# Substitutions in a nanobody modelled against erythropoietin

Target, erythropoietin from Clupeocephala: MLQKTGRGLLALLLIVLEWTRPGLPTPLRPICDLRVLDHFIKEARDAEVAMKSCREGCSLSDSVTVPQTTVDFDVWEKKNALEQAQEVQSGLWLLQQALSLLRTSVTNTAMHSHIDNSIRNLLSINAVLRSLNIQEYTPPASTAGLEGTWRVSSATDLLQVHVNFLRGKVRLLLLDAQACQQDVS

Starting binder, a nanobody (VHH): QVQLVESGGGPVEAGGSLRLSCAASGRNLDKYGLAWFRQAPGKEREFLSVLTWFDPEISIADSVKGRFTMSRDPAKITVYLQMNGLKPEDTAVYYCAAVRILRYPKFGEPSLYDDWGQGTQVTVSS

Here is the predicted structure of the unmutated complex.
Amino acid sequence: MLQKTGRGLLALLLIVLEWTRPGLPTPLRPICDLRVLDHFIKEARDAEVAMKSCREGCSLSDSVTVPQTTVDFDVWEKKNALEQAQEVQSGLWLLQQALSLLRTSVTNTAMHSHIDNSIRNLLSINAVLRSLNIQEYTPPASTAGLEGTWRVSSATDLLQVHVNFLRGKVRLLLLDAQACQQDVS
Amino acid sequence: QVQLVESGGGPVEAGGSLRLSCAASGRNLDKYGLAWFRQAPGKEREFLSVLTWFDPEISIADSVKGRFTMSRDPAKITVYLQMNGLKPEDTAVYYCAAVRILRYPKFGEPSLYDDWGQGTQVTVSS
């Protein structure tokens, strides 16, 4: 028997009720369920593997700006929750722009579904972050937001950055997100 | 700075098994990636595997995949290398190493690692 009280118990009950309603689509498990993120990471890796094998129609038409994927915990932990969330949202936005350019550059139709899935997954992560109100305050982005970014010109490198950003900083944000942990304690 | 102590090495017959341990101590141990390397006589250090506390994916080198597995004890900052099906070519000094800055996807370069243990000898007889 669960002895949890408050919002955590209510959230669990609401999730169960949504899953037991006949005729309604099962809602997505909130991004706080790291199994969802693991699935997105797997799809990103599948796209990277497919791109490595692609020899025709898989060129990126121009270089793109991408986020850094290096994780330095001393730097990360000195940021407050807002700064951490803003860094991740900025990176997701950069990857969305880069993958959209890739989508228009690639003529190989086998790759289209991989790229479309990756874009959809990024949009889903952003939507969940916004719905959790942890991103309610967004300071104005400056062009200094280019700090902590770099450029890639190959489709393979772009997809590798995509995988590594999800498994690194996105995962770190979700593990540390207080809104996700609040309903469990 | 992290201090690392390997143990569990020794002589073993071909086809046998050993489990190596690496006990870590120091500040902020949960912030580090922990890795196993080995160095055979006259060769460069060879990356074997790495894990971090937050990322469930364990990277392991193709040369030992299926025979070696890495695991951890979250209650202690201790990692293990289970080595099965040992061959004479696995004879080496095995090192534990710690890295604070995770440069995905590059984990195989010894120069990326901040702290190293003294090593434990594994000798596989034919």
């Amino acid at each position: 028997m669960l002895q949890k009280t408050g919002r955590g118990l209510l959230a669990l009950l609401l999730i169960v009720l949504e899953w037991t309603r006949p005729g309604l689509p099962t809602p997505l498990r909130p991004i706080c369920d790291l199994r969802v993120l693991d699935h997105f990471i797997k799809e990103a890796r599948d796209a990277e593997v497919a791109m490595k094998s692609c020899r025709e129609g898989c060129s990126l038409s121009d270089s793109v700006t991408v986020p850094q994927t290096t994780v330095d915990f001393d730097v990360w932990e000195k940021k407050n929750a807002l700064e951490q969330a803003q860094e991740v949202q900025s990176g997701l936005w950069l990857l969305q722009q880069a993958l959209s350019l890739l989508r228009t550059s690639v003529t190989n139709t086998a790759m289209h579904s991989h790229i479309d899935n990756s874009i959809r997954n990024l949009l889903s992560i952003n939507a969940v972050l916004r719905s959790l109100n942890i991103q309610e305050y967004t300071p104005p982005a400056s062009t200094a937001g280019l700090e902590g970014t770099w450029r890639v010109s190959s489709a393979t490198d772009l997809l590798q950055v995509h995988v590594n950003f999800l498994r690194g900083k996105v995962r770190l944000l979700l593990l540390d997100a207080q809104a996700c942990q609040q309903d469990v304690s | 700075q992290v201090q690392l102590v390997e143990s569990g090495g020794g002589p073993v017959e071909a086809g046998g098994s050993l489990r190596l341990s690496c006990a870590a101590s120091g500040r902020n141990l949960d912030k580090y990636g922990l890795a196993w390397f080995r160095q055979a006589p006259g060769k460069e250090r060879e990356f074997l595997s790495v894990l971090t506390w937050f990322d469930p994916e364990i990277s392991i080198a193709d040369s030992v995949k299926g025979r070696f597995t890495m695991s951890r004890d979250p209650a202690k900052i201790t990692v293990y290398l289970q080595m099965n099906g040992l061959k004479p070519e696995d004879t080496a000094v095995y090192y534990c190493a710690a890295v604070r800055i995770l440069r995905y996807p590059k984990f195989g370069e010894p120069s990326l690692y901040d702290d190293w243990g003294q090593g434990t000898q594994v000798t596989v007889s034919s």

The site combined helical surfaces of the target with a loop running through its V71 and D72. In the starting complex, binder CDR3 followed this loop: L102 made a backbone hydrogen bond with target V71, and R100 formed a salt bridge with target D74. In CDR2, binder D55 and E57 paired with target R167, and E57 also reached target R45. The ring of target F73 was shared by K31, F54 and L102 of the binder.

All structures and binding effects described here are computational predictions, not measurements. Positions are counted sequentially along each chain, without an antibody numbering scheme. The starting design served as the initial lead.

## Trial 1. Position 54

The substitution F to W at position 54, in CDR2, had a strongly negative predicted effect. F54 had rested against target F73, G168, R171 and L175, whereas the variant could not be placed reliably on the target. Tryptophan is the bulkier aromatic, but without a dependable structure the cause remained open. The lead was unchanged.

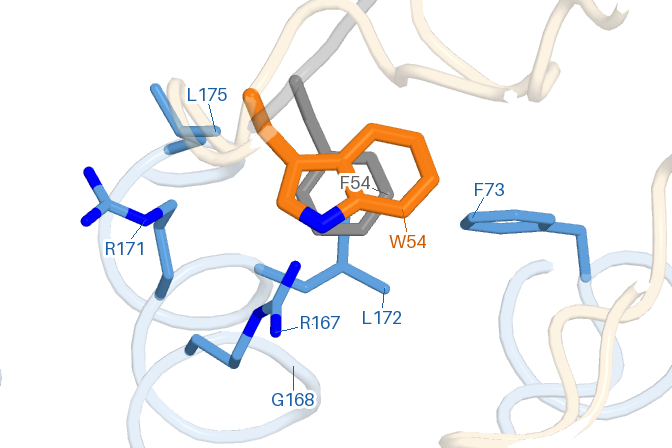
F to W at position 54 near target F73, R171 and L175, with the old side chain gray, the new one orange and target residues blue. Each close-up shows one of several predicted models, with close polar atoms joined by dashes; some don't hold up in repeat predictions, and the text doesn't count them.

## Trial 2. Positions 57 and 102

With E to W at position 57 and L to A at position 102, the binder was predicted to bind far more weakly. No trustworthy pose emerged. Tryptophan lacks the charge that paired E57 with target R45 and R167, and alanine lacks the reach that brought L102 against target V71 and F73. Either loss could have mattered, and neither substitution was kept.

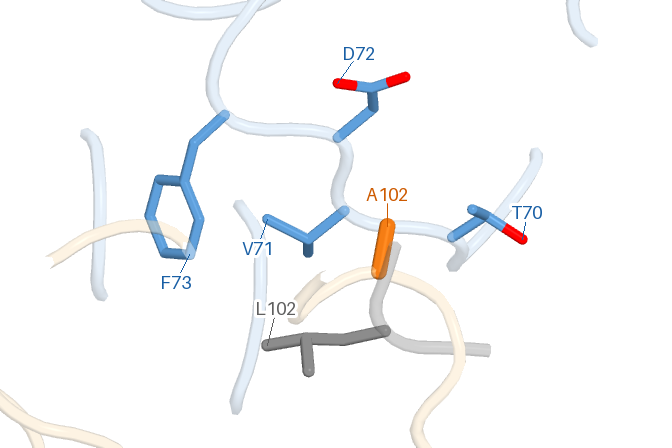
L to A at position 102, with the variant laid onto the earlier pose beside target V71 and F73.

## Trial 3. Positions 101 and 102

Predicted affinity decreased sharply when I to Y at position 101 was combined with L to N at position 102. The original CDR3 residues had lain along the target loop, I101 against D72 and L102 against V71 and F73. The variant's placement was uncertain. Polar asparagine may suit that nonpolar patch poorly, though its effect could not be separated from the tyrosine's. The pair was dropped.

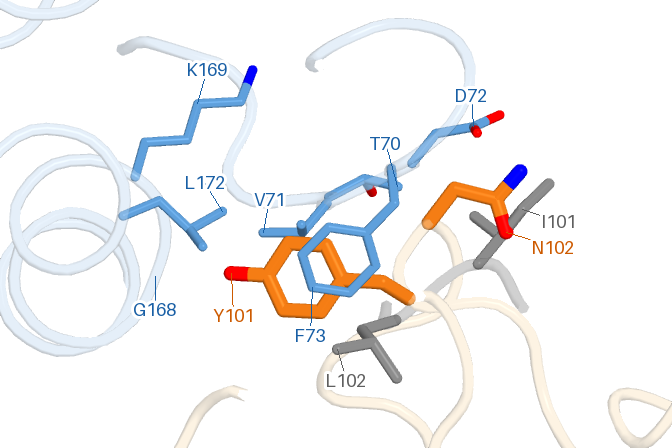
I to Y at position 101 and L to N at position 102, laid onto the earlier pose near target V71, D72 and F73.

## Trial 4. Position 31

In CDR1, K to R at position 31 was expected to help. Arginine preserved the lysine's contact with target F73 and added a salt bridge to target E77, plausibly through its longer reach and broader charged group. Elsewhere, binder F54 lost touch with target G168, and binder R100 no longer nestled against target D74. This variant became the current lead.

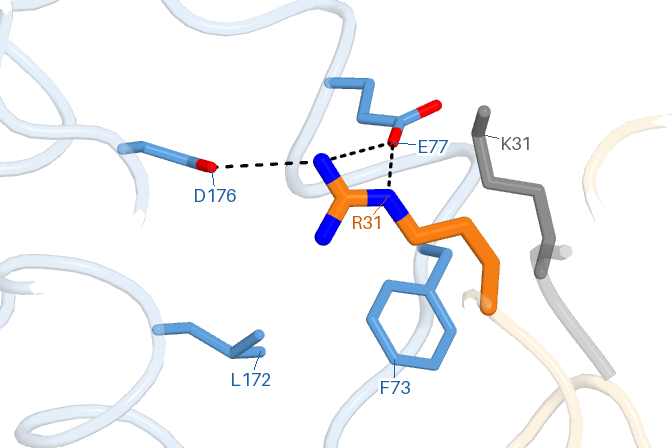
K to R at position 31, shown with target F73, E77 and D176.

## Trial 5. Position 57

The substitution E to Q at position 57 was predicted to be harmful. Glutamine still hydrogen-bonded to target R45 and R167, but the glutamate's salt bridges and its close fit against R167 were gone. Binder Y104 also lost contact with target V71. Since the two side chains are similar in shape, the result suggested that these arginines favor a negatively charged partner. E57 was retained.

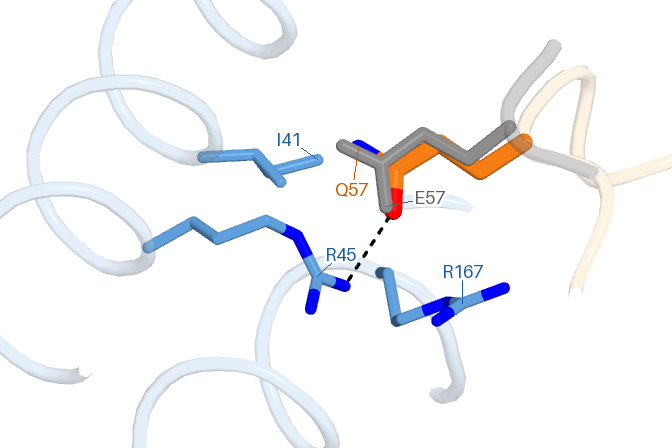
E to Q at position 57, facing target R45 and R167.

## Trial 6. Position 103

R to G at position 103, in CDR3, was expected to hurt considerably. Both residues only grazed target T70. Binder R100 gained contact with target F73 while binder Y104 lost it with target V71, changes that hardly explained so large an effect. Glycine may have loosened the loop that presents L102 and Y104. The current lead kept its arginine.

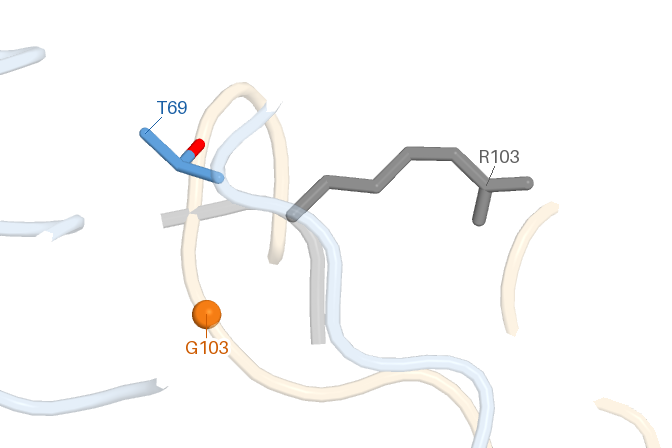
R to G at position 103 near target T69, with the old binder laid onto the new pose.

## Trial 7. Position 52

Predicted affinity increased with T to V at position 52. Neither residue made a lasting contact with the target, and the only interface change was that binder Y104 left target V71, so the contacts did not account for the gain. Replacing a hydroxyl with a methyl group may have improved CDR2's internal packing. V52 joined R31 in the current lead.

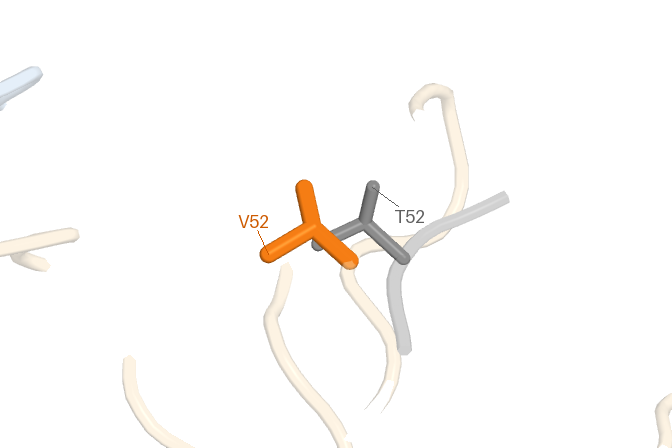
T to V at position 52, with no target residue close enough to be drawn.

## Trial 8. Position 105

A variant carrying P to R at position 105 was predicted to bind much more weakly. The CDR3 proline had brushed target Q160 and N164, whereas arginine found no stable partner and the binder shifted on the target. A long, charged side chain may have been hard to accommodate at this point in the loop. The substitution was discarded.

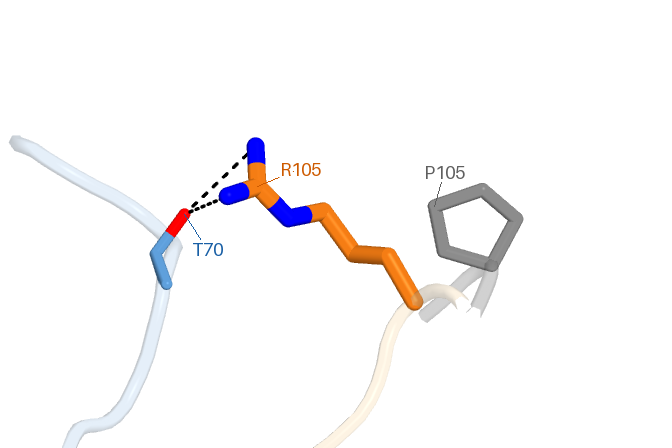
P to R at position 105 near target T70, with the old binder laid onto the new pose.

## Trial 9. Position 104

Y to F at position 104 was predicted to be harmless, with no clear benefit. Like tyrosine, phenylalanine made a backbone hydrogen bond to target T69 and lay against target N164, R167 and G168; it also touched target V71. The ring therefore seemed to matter more than the hydroxyl. Y104 stayed in the current lead.

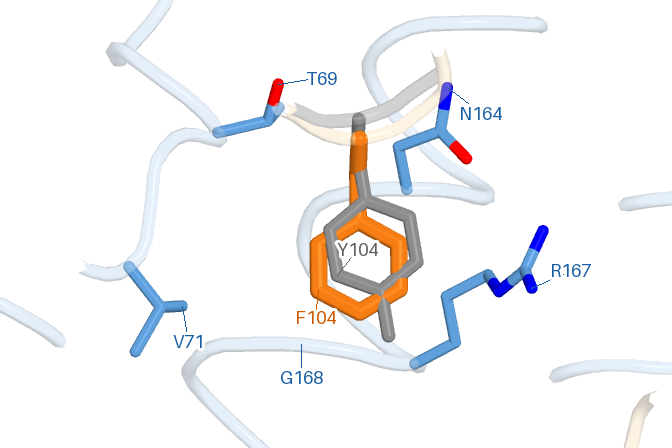
Y to F at position 104 among target T69, V71, N164, R167 and G168.

## Trial 10. Positions 99 and 107

Together, V to T at position 99 and F to L at position 107 had a positive predicted effect. Neither CDR3 position engaged the target consistently, before or after. Binder R100, however, settled against target F73 and D74 and gained a salt bridge to target E77. Binder R31 gave up its own bridge to E77, and binder P56 lost contact with target R171. The pair may have acted by repositioning R100, although neither substitution could be credited alone. Both were carried forward.

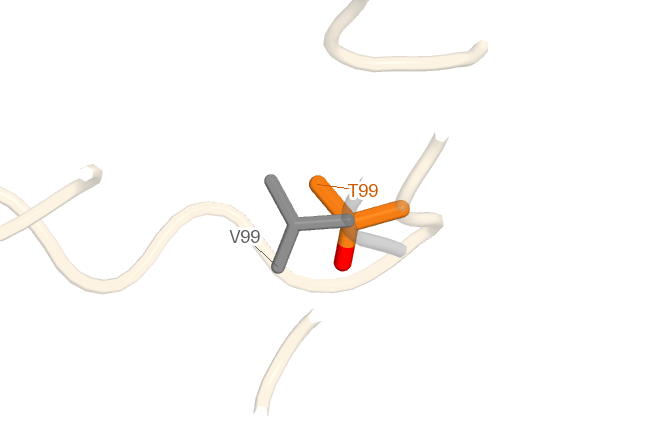
V to T at position 99, with no target residue near enough to appear.

## Trial 11. Position 102

Predicted affinity decreased with L to Y at position 102. Tyrosine maintained the backbone hydrogen bond and packing with target V71, but it lost leucine's contact with target F73, and the pose moved. Consistent with the earlier variants containing A or N here, leucine appeared to have the size and nonpolar character to span V71 and F73. It was retained.

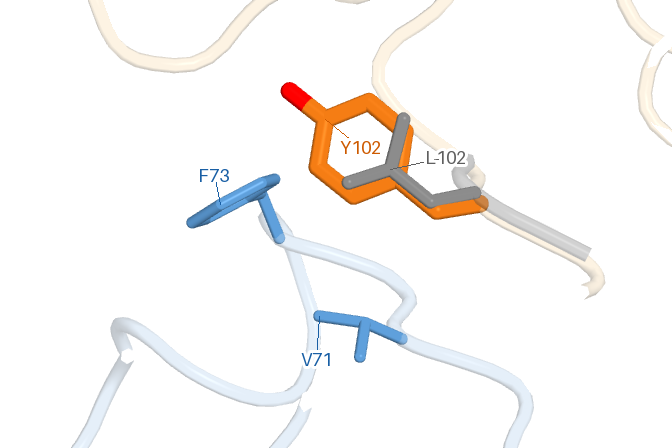
L to Y at position 102 beside target V71 and F73.

## Trial 12. Positions 104 and 105

Combining Y to F at position 104 with P to G at position 105 left predicted affinity about the same. F104 stayed against target N164 and R167 and added G168, but lacked the backbone hydrogen bond to target T69. G105 lost proline's contact with target Q160. Packing of binder R100 against target D74, and of binder I101 against target D72, also lapsed. Proline thus seemed dispensable here, suggesting that trial 8 had reflected the arginine introduced. The current lead stood.

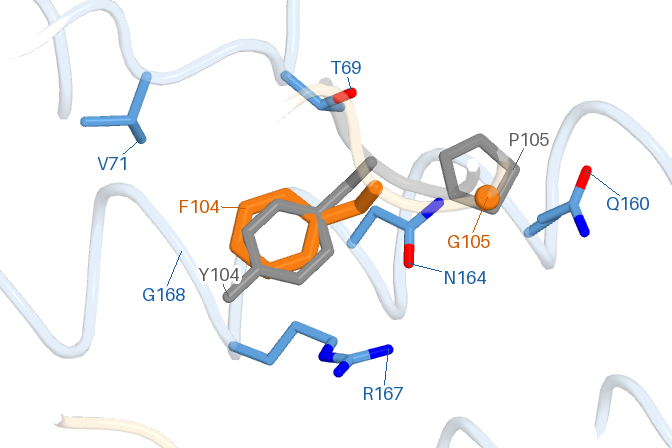
Y to F at position 104 and P to G at position 105, with target T69, Q160, N164 and R167.

## Trial 13. Position 30

The predicted effect of D to R at position 30 was neutral. This CDR1 position had no persistent target contact with either charge, which probably explained the tolerance. Neighboring binder R31 regained its salt bridge to target E77, without evident benefit. The substitution was not adopted.

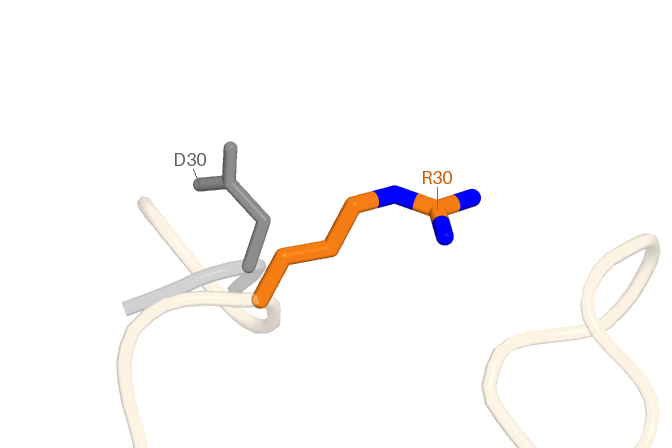
D to R at position 30, with no target residue within drawing distance.

## Trial 14. Positions 100 and 105

R to F at position 100, paired with P to Y at position 105, was predicted to be very harmful. F100 kept the backbone hydrogen bond with target F73 and still lay against F73 and D74, but could not form arginine's salt bridges to target D74 and E77. Y105 lost the contact with target Q160, and binder Y104 lost its backbone hydrogen bond to target T69. Either the missing charge or the bulk at position 105 could have been responsible. Both substitutions were set aside.

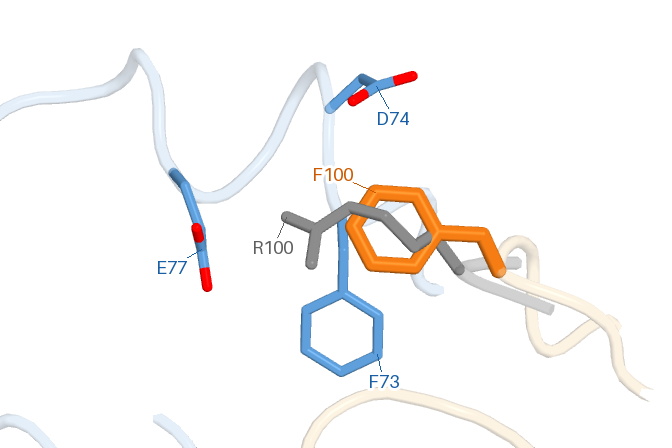
R to F at position 100, shown with target F73, D74 and E77.

## Trial 15. Position 100

On its own, R to M at position 100 caused a large decrease in predicted affinity. Methionine preserved the backbone hydrogen bond and packing with target F73, but lost all contact with target D74 and E77. Renewed contacts of binder R31 with target E77 and binder P56 with target R171 did not compensate. Alongside the phenylalanine variant, this pointed to positive charge as the key property here. R100 remained.

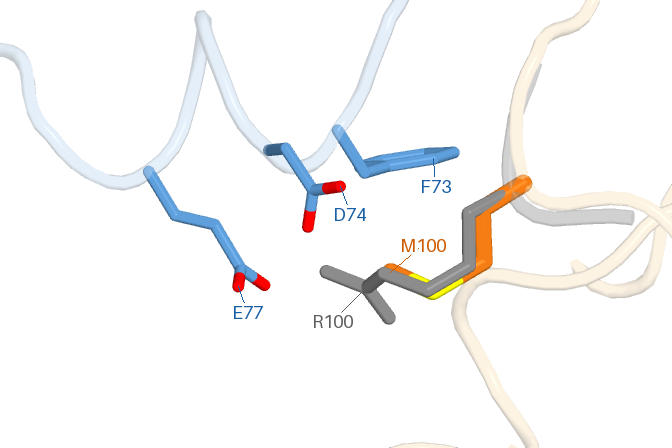
R to M at position 100 near target F73, D74 and E77.

## Trial 16. Position 54

Applied to the current lead, F to W at position 54 had a roughly neutral predicted effect. Tryptophan kept phenylalanine's contacts with target F73, R171 and L175, losing only L172. The contrast with trial 1 suggested that tolerance of the larger ring depended on the rest of the binder, although the contacts did not show how. F54 was kept.

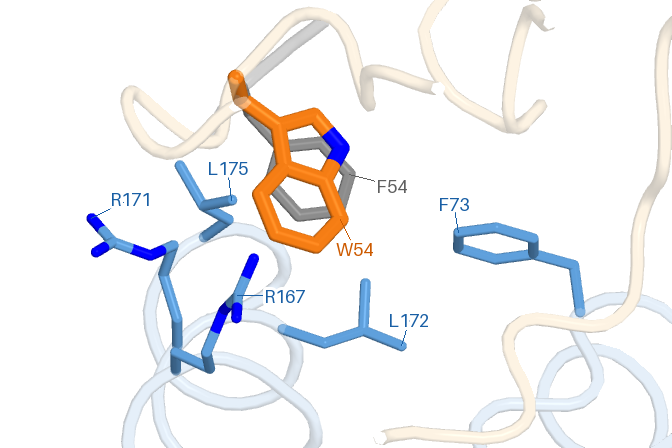
F to W at position 54 beside target F73, R171, L172 and L175.

## The final design and what the target favors

The best design carried K to R at position 31, T to V at position 52, V to T at position 99 and F to L at position 107. It was predicted to bind far more tightly than the starting nanobody, with a confidently modelled interface.

Final sequence: QVQLVESGGGPVEAGGSLRLSCAASGRNLDRYGLAWFRQAPGKEREFLSVLVWFDPEISIADSVKGRFTMSRDPAKITVYLQMNGLKPEDTAVYYCAATRILRYPKLGEPSLYDDWGQGTQVTVSS

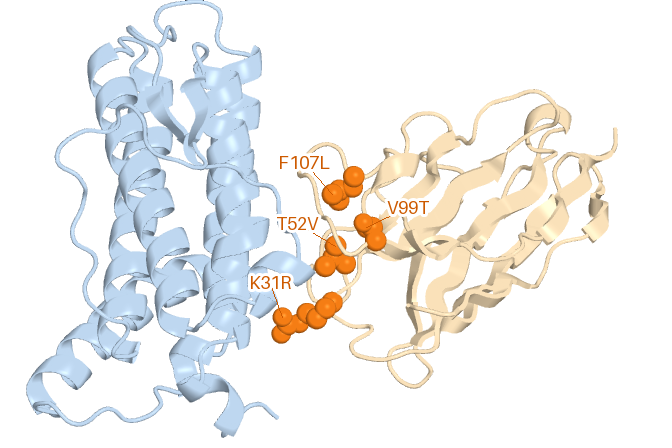
The final complex, with the target pale blue, the binder pale orange and side chains differing from the start as orange spheres.

The predictions favored complementary charges around a nonpolar center. Binder position 100 called for arginine facing target D74 and E77, and position 57 for glutamate facing target R45 and R167. Binder D55, never varied, paired with target R167 and R171. Arginine was preferred to lysine at binder position 31, where it touched target F73 and, in the final model, bridged to target D176.

At the center, the models favored leucine at binder position 102, against target V71 and F73, and accepted Y or F at position 104, against target N164 and R167. F was the safer ring at binder position 54, since W was tolerated in only one background. Backbone hydrogen bonds from binder positions 100, 102 and 104 fastened CDR3 to the target loop and adjoining F73.

The predictions argued against removing the charge at binder position 57 or 100, replacing L102, placing glycine at 103 or placing arginine at 105. They also favored attention to residues outside the interface, since binder V52 and the T99 and L107 pair improved predicted binding without any lasting target contact of their own.